# Side-chain replacements in a nanobody modelled against a DUF2203 family protein

The binder covers a mostly helical surface of a DUF2203 family protein from a Chloroflexota bacterium, where hydrophobic side chains lie among charged ones and loops border the site. It is a 112-residue nanobody (VHH), numbered sequentially along its chain rather than by an antibody scheme. All structures, and all gains, losses and ties in binding, are computational estimates rather than measurements.

Target sequence: MPSDLASRIERFAEMAEDLEAYLDERAELVELFIRRELIEDALRAGAELAAADRARLDAADAKLLRRRRRLLRRFPELFEDRPADVPRVYWWWYLDEGPRVREEPVAGAKER

Starting binder sequence: EVQLVESGGGLVQAGGSLRLSCVASGIISDDNYMAWYRQPPGNERDWVATIRKTRKYYADSVKGRFTVSRDNAKNTLYLQMNSLEPEDTATYYCWDLNRRIWGQGTLVTVSS

The two are predicted to dock like this:
């Protein structure tokens, strides 16, 4: 039973593909972010994805990450006014804090 | 079949207040993405406010003047509108993203 989840992913991916069109409209970005919440909630509740749907979701997520600086510059209040109780698993709401890019693996050190 | 019915619209003078209601014929819960949109005469539908769980989001044009809320026991979404301006004149629509349904709309006219 993933037809509803697959439909949610398809719609989310379509909106993410048109991010340039949404750069001037806060409302569409808010809707995009909350549609992603619905997908995440289903996945965490145990829904499974076909490989094609997983790939589509991954591509859409990557586009959001690639555009984070533009989103932050265009809609700073969306992130500054973020409600305090937004769960961290909704990482797209936290683009202003960046990923854990500083957690680099320790290079090649030999241990005793 | 679930329907959304808006009410509370009418004619009001600038500076006045109105409270809109959106009653769902089915159960709504905190997981439902509920929103208010408005369509000014001759224009496209614009986002006004969104609520999901405890989180509320507002368009810049209404922030500080409008408040969205929900009473799940009554299956009702509310929009409290204060300090109304002529630019707030529009048909106001309730939207349930989870069910992908719109209400029929309620007209608000703000006279100067």
């Amino acid at each position: 039973m993933p037809s509803d989840l697959a439909s949610r992913i398809e719609r989310f991916a379509e909106m993410a593909e048109d991010l340039e069109a949404y750069l001037d409209e806060r409302a569409e970005l808010v809707e995009l972010f909350i549609r992603r919440e619905l997908i995440e909630d289903a996945l965490r509740a145990g829904a499974e994805l076909a490989a094609a749907d997983r790939a589509r979701l991954d591509a859409a997520d990557a586009k959001l990450l690639r555009r984070r600086r533009r989103l932050l510059r265009r809609f700073p209040e969306l992130f500054e006014d973020r409600p305090a109780d937004v769960p961290r698993v909704y990482w797209w709401w936290y683009l202003d804090e960046g990923p854990r890019v500083r957690e680099e693996p320790v290079a090649g050190a030999k241990e005793r | 079949e679930v329907q959304l019915v808006e009410s509370g619209g009418g004619l009001v003078q600038a500076g006045g207040s109105l409270r809109l209601s959106c009653v769902a014929s089915g159960i709504i819960s905190d997981d439902n993405y509920m929103a208010w949109y408005r369509q000014p005469p001759g224009n496209e539908r614009d986002w006004v406010a969104t609520i999901r769980k405890t989180r509320k989001y507002y368009a810049d044009s209404v922030k500080g003047r409008f408040t969205v809320s929900r009473d799940n026991a009554k299956n009702t979404l509310y929009l409290q509108m204060n300090s109304l301006e002529p630019e707030d004149t529009a048909t106001y629509y309730c939207w349930d993203l989870n069910r992908r349904i719109w209400g029929q709309g309620t007209l608000v006219t703000v006279s100067s």

Every replacement is made in the binder, and each trial starts from the best design so far.

Trial 1. When Y33W/R52I is introduced into the starting design, predicted binding is weakened. Originally, Y33 in CDR1 rests against target I34, and R52 in CDR2 forms salt bridges with target E37 and D41. The variant cannot be placed reliably on the target, so its contacts are unknown. Added bulk at 33, lost charge at 52 or both may be responsible. Neither replacement is kept.

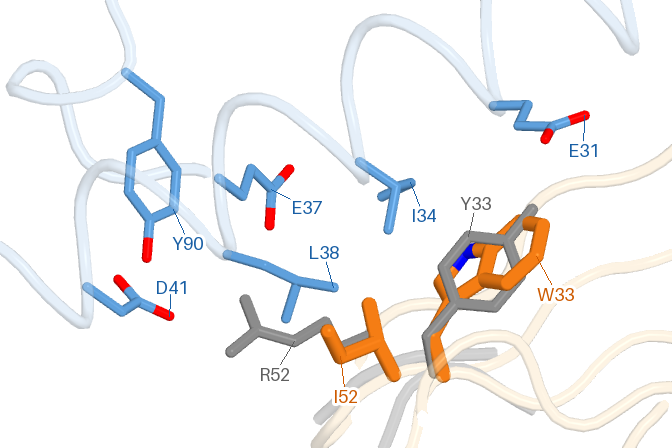
Y33W/R52I near target I34, E37 and D41, with old side chains in gray, new ones in orange and target residues in blue. The close-ups each come from a single predicted structure, whose polar contacts are dashed; only those that persist from model to model count as bonds in the text.

Trial 2. As for Y57D/L97K, this variant is predicted to bind far more loosely than the starting design. Y57 in CDR2 lies against target V30, I34, P83 and W93, while L97 in CDR3 meets target R35 and L38. No dependable binding arrangement emerges for the variant. Both replacements put a charge where a largely nonpolar side chain made contact, a plausible source of the loss, and both are discarded.

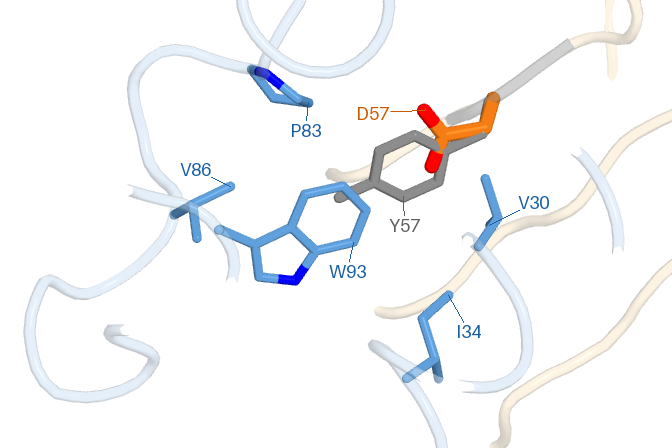
Y57D laid onto the earlier design's pose, with target V30, I34, P83 and W93.

Trial 3. There is reason to expect that Y57S/N98H makes binding weaker. N98 in CDR3 only grazes target L38, whereas Y57 covers a hydrophobic patch that serine is probably too small and polar to fill. The variant's position on the target is uncertain, and the two effects cannot be separated. The starting design stands.

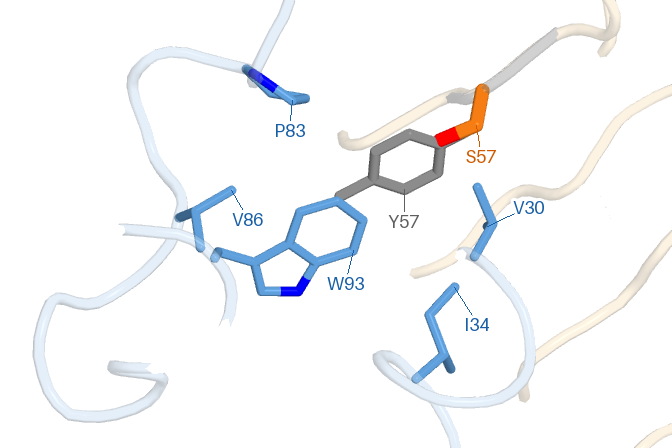
Y57S superimposed on the earlier design's pose, beside target V30, I34, P83 and W93.

Trial 4. The modelled interaction between the target and the Y57P variant suffers. No trustworthy complex is obtained, but this time the loss belongs to position 57 alone. Proline removes the ring that reached target V30, I34, P83 and W93, and it may also distort the CDR2 backbone. It is not retained.

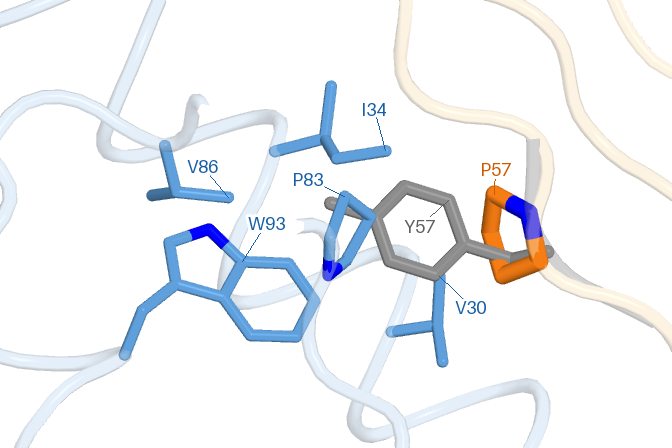
Y57P placed on the earlier design's pose, with target V30, I34, P83 and W93.

Trial 5. With Y33A/K56T applied, predicted binding is greatly enhanced. A33 only brushes target I34, against which the tyrosine rested. In CDR2, T56 lightly touches target P83, where the lysine had no stable partner. Elsewhere, binder L97 gains contact with target E31, and binder R100 comes near the similarly charged target R35. A smaller residue at 33 may let the binder settle more favorably, but neither replacement is tested alone. Both are carried forward.

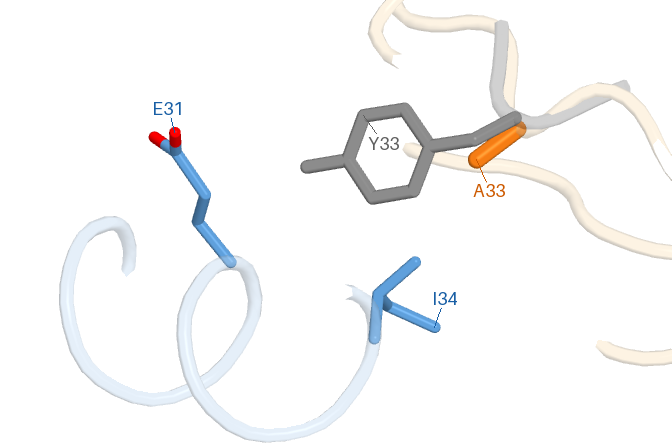
Y33A shown with target E31 and I34.

Trial 6. R52F is evaluated next, and the result is a tighter predicted binder than the best design so far. The arginine paired with target E37 and D41 and leaned on L38; the phenylalanine lies across target I34, E37 and L38. Binder K53 now forms a salt bridge with target E37 and a hydrogen bond with target Y90, and binder A33 closes on target I34. The ring seems to suit the exposed nonpolar face of the helix, while the neighboring lysine takes over charge pairing. R52F is kept.

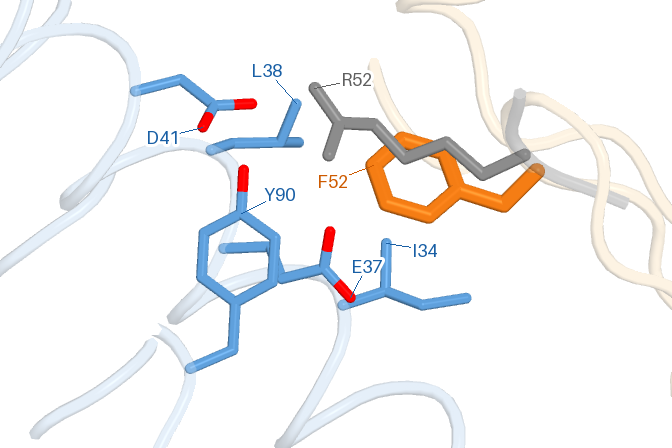
R52F among target I34, E37, L38, D41 and Y90.

Trial 7. When R55T is introduced into the best design so far, predicted binding is greatly weakened. R55 in CDR2 forms a salt bridge with target E37 and lies along the loop residues P83 and V86. Threonine retains only the P83 contact. Arginine appears to serve twice here, with a charged tip for the helix and a long stem for the loop, so it stays.

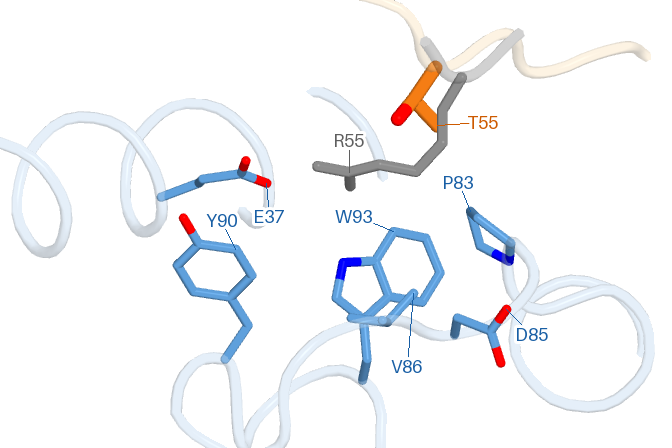
R55T with target E37, P83, V86 and nearby residues.

Trial 8. In the case of T50M/L97D, the variant is predicted to bind far more loosely. In CDR2, M50 presses against target I34, which threonine scarcely reached, but binder A33 loses its hold on that residue. L97 lay against target E31 and R35; D97 forms a salt bridge with R35 but sits near the negative charge of E31. Repulsion and lost nonpolar contact may outweigh the new ion pair, although the methionine could also contribute. Both are discarded.

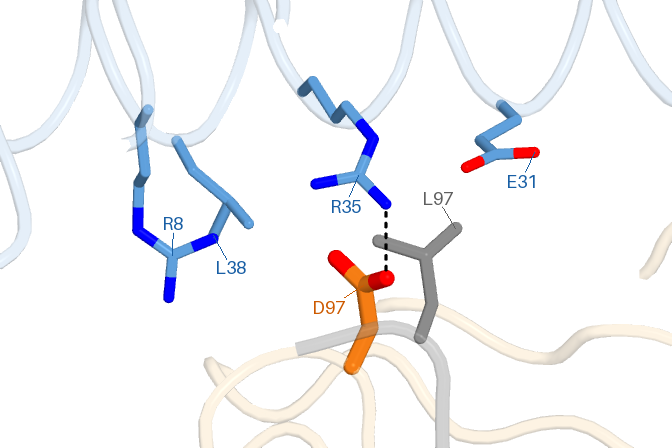
L97D beside target R8, E31, R35 and L38.

Trial 9. There is reason to expect that Y57F/R100D makes binding stronger. F57 meets target V30 and W93 just as the tyrosine did. R100 in CDR3 sat near the positive charges of target R11 and R35, whereas D100 has no persistent partner. Binder W95 also gains contact with target E31. Relief of repulsion is a plausible explanation, though the two replacements are not separated here. The pair joins the best design so far.

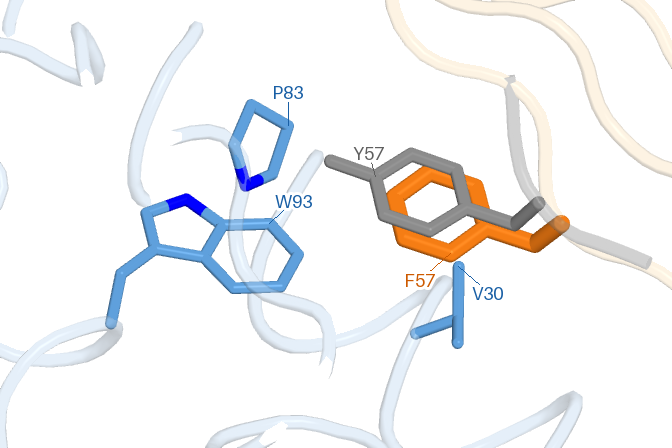
Y57F with target V30, P83 and W93.

Trial 10. The computed interaction between the target and the F52Y/N98R variant suffers. Y52 keeps the phenylalanine's contacts with target I34, E37 and L38 and adds a hydrogen bond to E37. N98 only skimmed target S3 and L38, while R98 approaches the like charge of target R8. That repulsion may matter, or the hydroxyl may be costly to bury. The variant is set aside, although binder D31 is no longer close to the like charge of target D41.

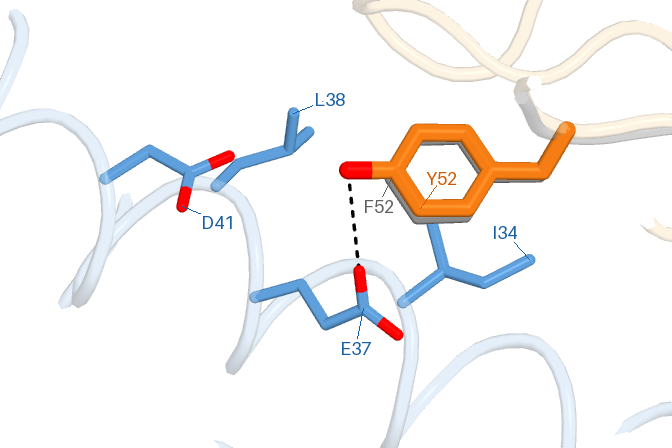
F52Y alongside target I34, E37, L38 and D41.

Trial 11. With A59D applied, predicted binding is essentially maintained. Alanine and aspartate at this CDR2 position both make only glancing contact with target R26. No salt bridge forms, which suggests that an opposite charge nearby is of little use unless the side chains actually engage. A59 is retained.

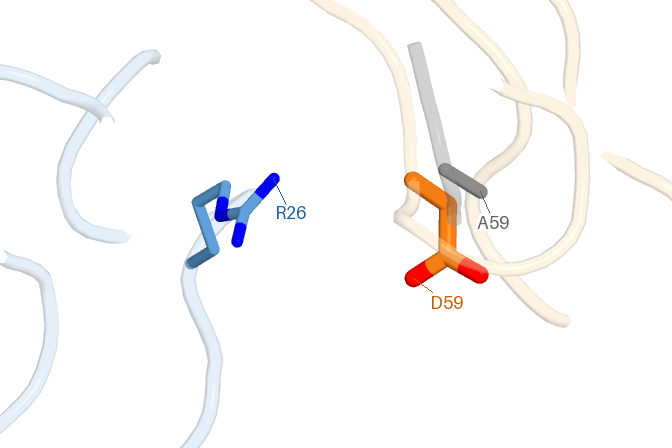
A59D next to target R26.

Trial 12. R55I/F57V is evaluated next, and the result is a much looser predicted binder. I55 preserves the arginine's contacts with target P83 and V86 and adds W93, but the salt bridge to target E37 disappears. V57 touches target V30 without reaching W93 as the phenylalanine did, and binder T50 also gains contact with V30. Together with trial 7, this suggests that nonpolar contact cannot substitute for the charge at 55, although the missing ring at 57 may share the cost. Neither is kept.

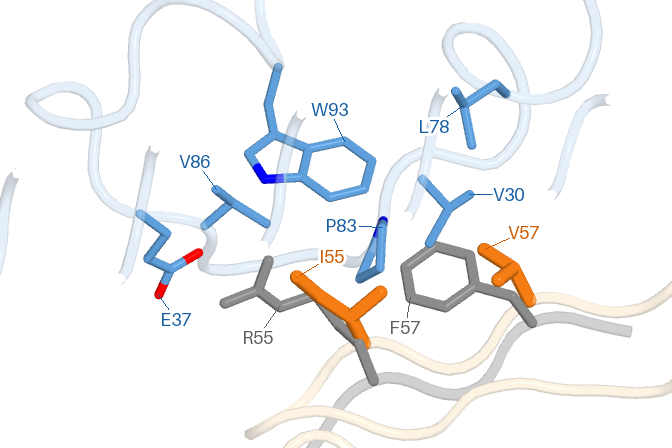
R55I/F57V with target V30, E37, P83, V86 and W93.

Trial 13. When N98F is introduced into the best design so far, predicted binding is weakened. The phenylalanine settles against target I34 and L38, where asparagine made only faint contact with S3 and L38. However, binder W95 loses target E31 and binder L97 loses target I34. The new ring seems to gain its contacts at the expense of its CDR3 neighbors, and N98 stays.

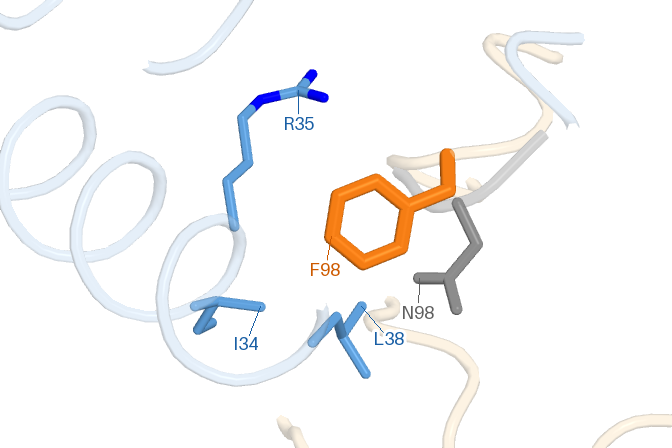
N98F near target I34, R35 and L38.

Trial 14. As for D31S/F57Y, this variant is predicted to bind about as tightly as the best design so far. In CDR1, D31 lay near the like charge of target D41, whereas S31 lightly touches target L38. Y57 keeps the ring's contacts with target V30 and W93 and adds L78, while binder L97 loses target I34. Either aromatic residue seems acceptable at 57, though opposing effects could be cancelling. The pair is not adopted.

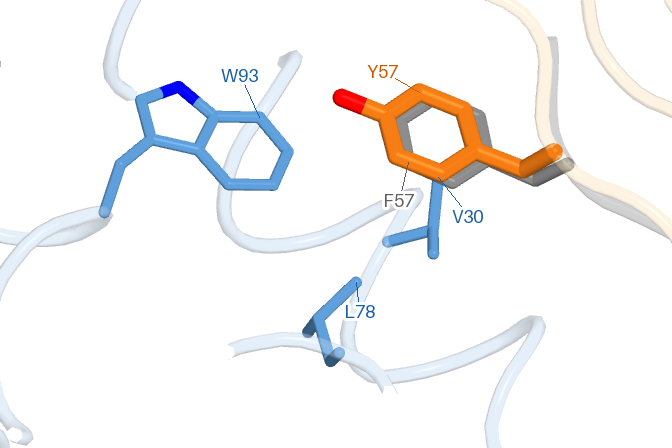
F57Y with target V30, L78 and W93.

Trial 15. There is reason to expect that F52Y/N98A makes binding weaker. Y52 covers target I34, E37 and L38 as phenylalanine did, this time without a hydrogen bond. A98 retains only the asparagine's slight touch on target L38, and binder D31 is no longer near target D41. These contacts do not explain the loss. Both variants with Y52 fare worse, but both also lack N98, so the cause remains open. Neither replacement is retained.

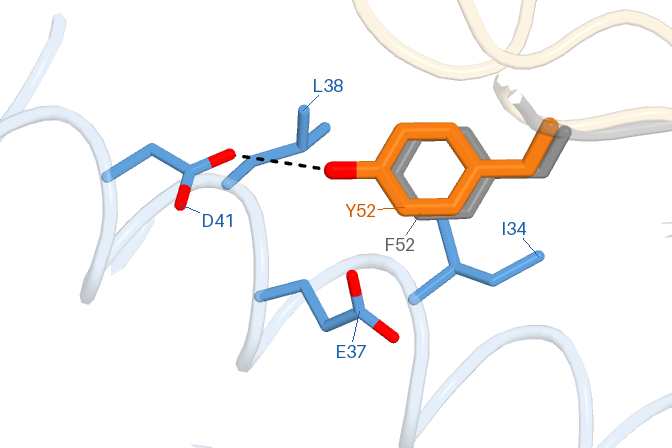
F52Y shown against target I34, E37, L38 and D41.

Trial 16. The modelled interaction between the target and the A59L/L97N variant suffers. L59, like alanine, hardly reaches target R26. L97 fitted against target E31, I34 and R35, whereas N97 merely grazes E31 and R35. Binder K63 also comes near the like charge of target R26. Lost nonpolar contact at 97 is a likely cause, consistent with the lysine and aspartate variants, although none isolates that position. Both replacements are dropped.

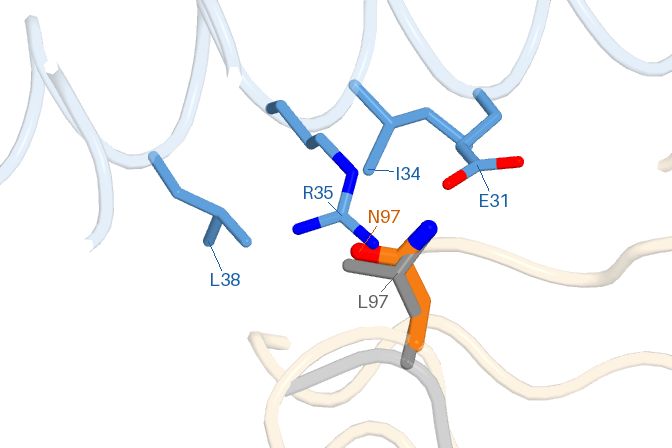
L97N beside target E31, I34, R35 and L38.

Trial 17. With F57L applied, predicted binding is reduced. Leucine keeps the contact with target V30 but loses target W93, and a new hydrogen bond from binder T54 to target D85 does not make up the difference. Hydrophobicity alone appears insufficient at this position, so F57 stays.

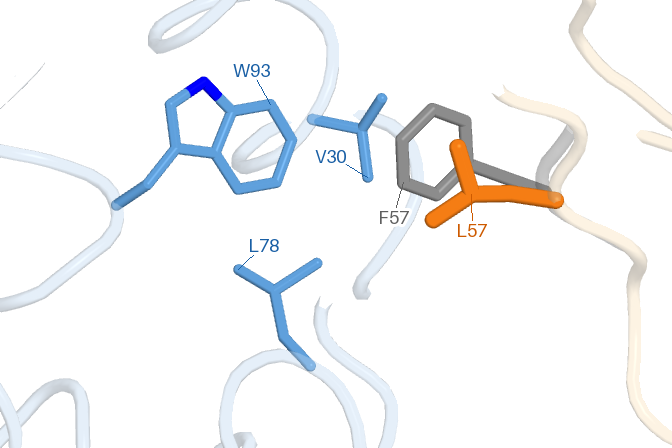
F57L with target V30, L78 and W93.

Trial 18. F57I is evaluated next, and the result is a looser predicted binder than the best design so far. Isoleucine retains target V30 and W93 and adds P83, while binder D31 no longer sits near target D41. The contacts alone do not account for the loss. A flat aromatic ring may fit this patch better than a branched side chain, as the leucine result also suggests. F57I is not kept.

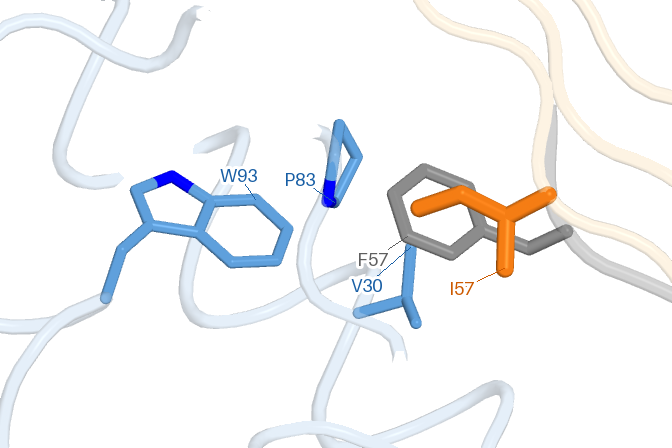
F57I among target V30, P83 and W93.

Trial 19. When F52T/Y58F is introduced into the best design so far, predicted binding is greatly weakened. T52 retains target I34 but gives up E37 and L38. In CDR2, F58 preserves the tyrosine's backbone hydrogen bond to target R26. Binder A33 loses target I34, binder K53 loses its salt bridge to target E37, and binder K63 approaches the like charge of target R26. A new salt bridge from binder D100 to target R35 and the separation of binder D31 from target D41 do not compensate. Loss of the ring at 52 is the likelier cause, though it is not isolated. Both are discarded.

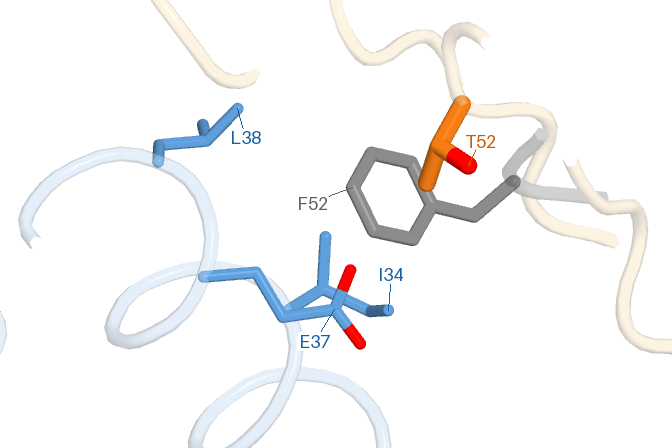
F52T with target I34, E37 and L38.

The best design overall comes from trial 9 and carries Y33A/R52F/K56T/Y57F/R100D. It is predicted to bind far better than the starting design, and its interface is modelled with confidence.

Final binder sequence: EVQLVESGGGLVQAGGSLRLSCVASGIISDDNAMAWYRQPPGNERDWVATIFKTRTFYADSVKGRFTVSRDNAKNTLYLQMNSLEPEDTATYYCWDLNRDIWGQGTLVTVSS

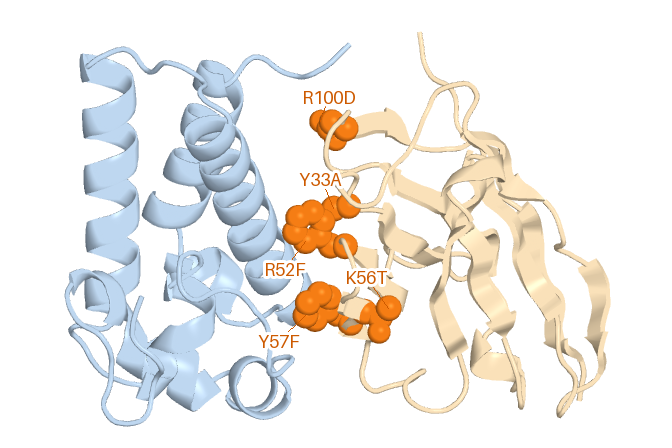
The whole final complex, with the target in pale blue, the binder in pale orange and side chains that differ from the start as orange spheres.

The predictions favor a binder that covers this target's hydrophobic patches and pairs with the charges beside them. CDR2 carries much of the interface, with phenylalanine at 52 over target I34, E37 and L38, and phenylalanine or tyrosine at 57 against target V30 and W93. Long, positive side chains serve the acidic residues: binder R55 pairs with target E37 while lying along P83 and V86, and binder K53 reaches target E37, D41 and Y90. In CDR3, leucine at 97 suits the surface formed by target E31, I34 and R35, supported by binder W95 against E31.

A small residue at binder position 33 and the removal of positive charge at 100 also appear favorable, though each arrives with a second replacement. Around the edge of the modelled site, binder W47 rests on target A27, the binder's Y58 backbone and D60 engage target R26, and binder K63 pairs with target D81.

The predictions argue against a nonaromatic residue at binder position 57, loss of arginine at 55 and a large ring at 98. Less directly, they disfavor a small side chain at 52, polar or charged residues at 97, and positive charge facing target R8, R11 or R35. An added contact or salt bridge is not in itself a predicted gain, particularly when neighboring contacts are lost.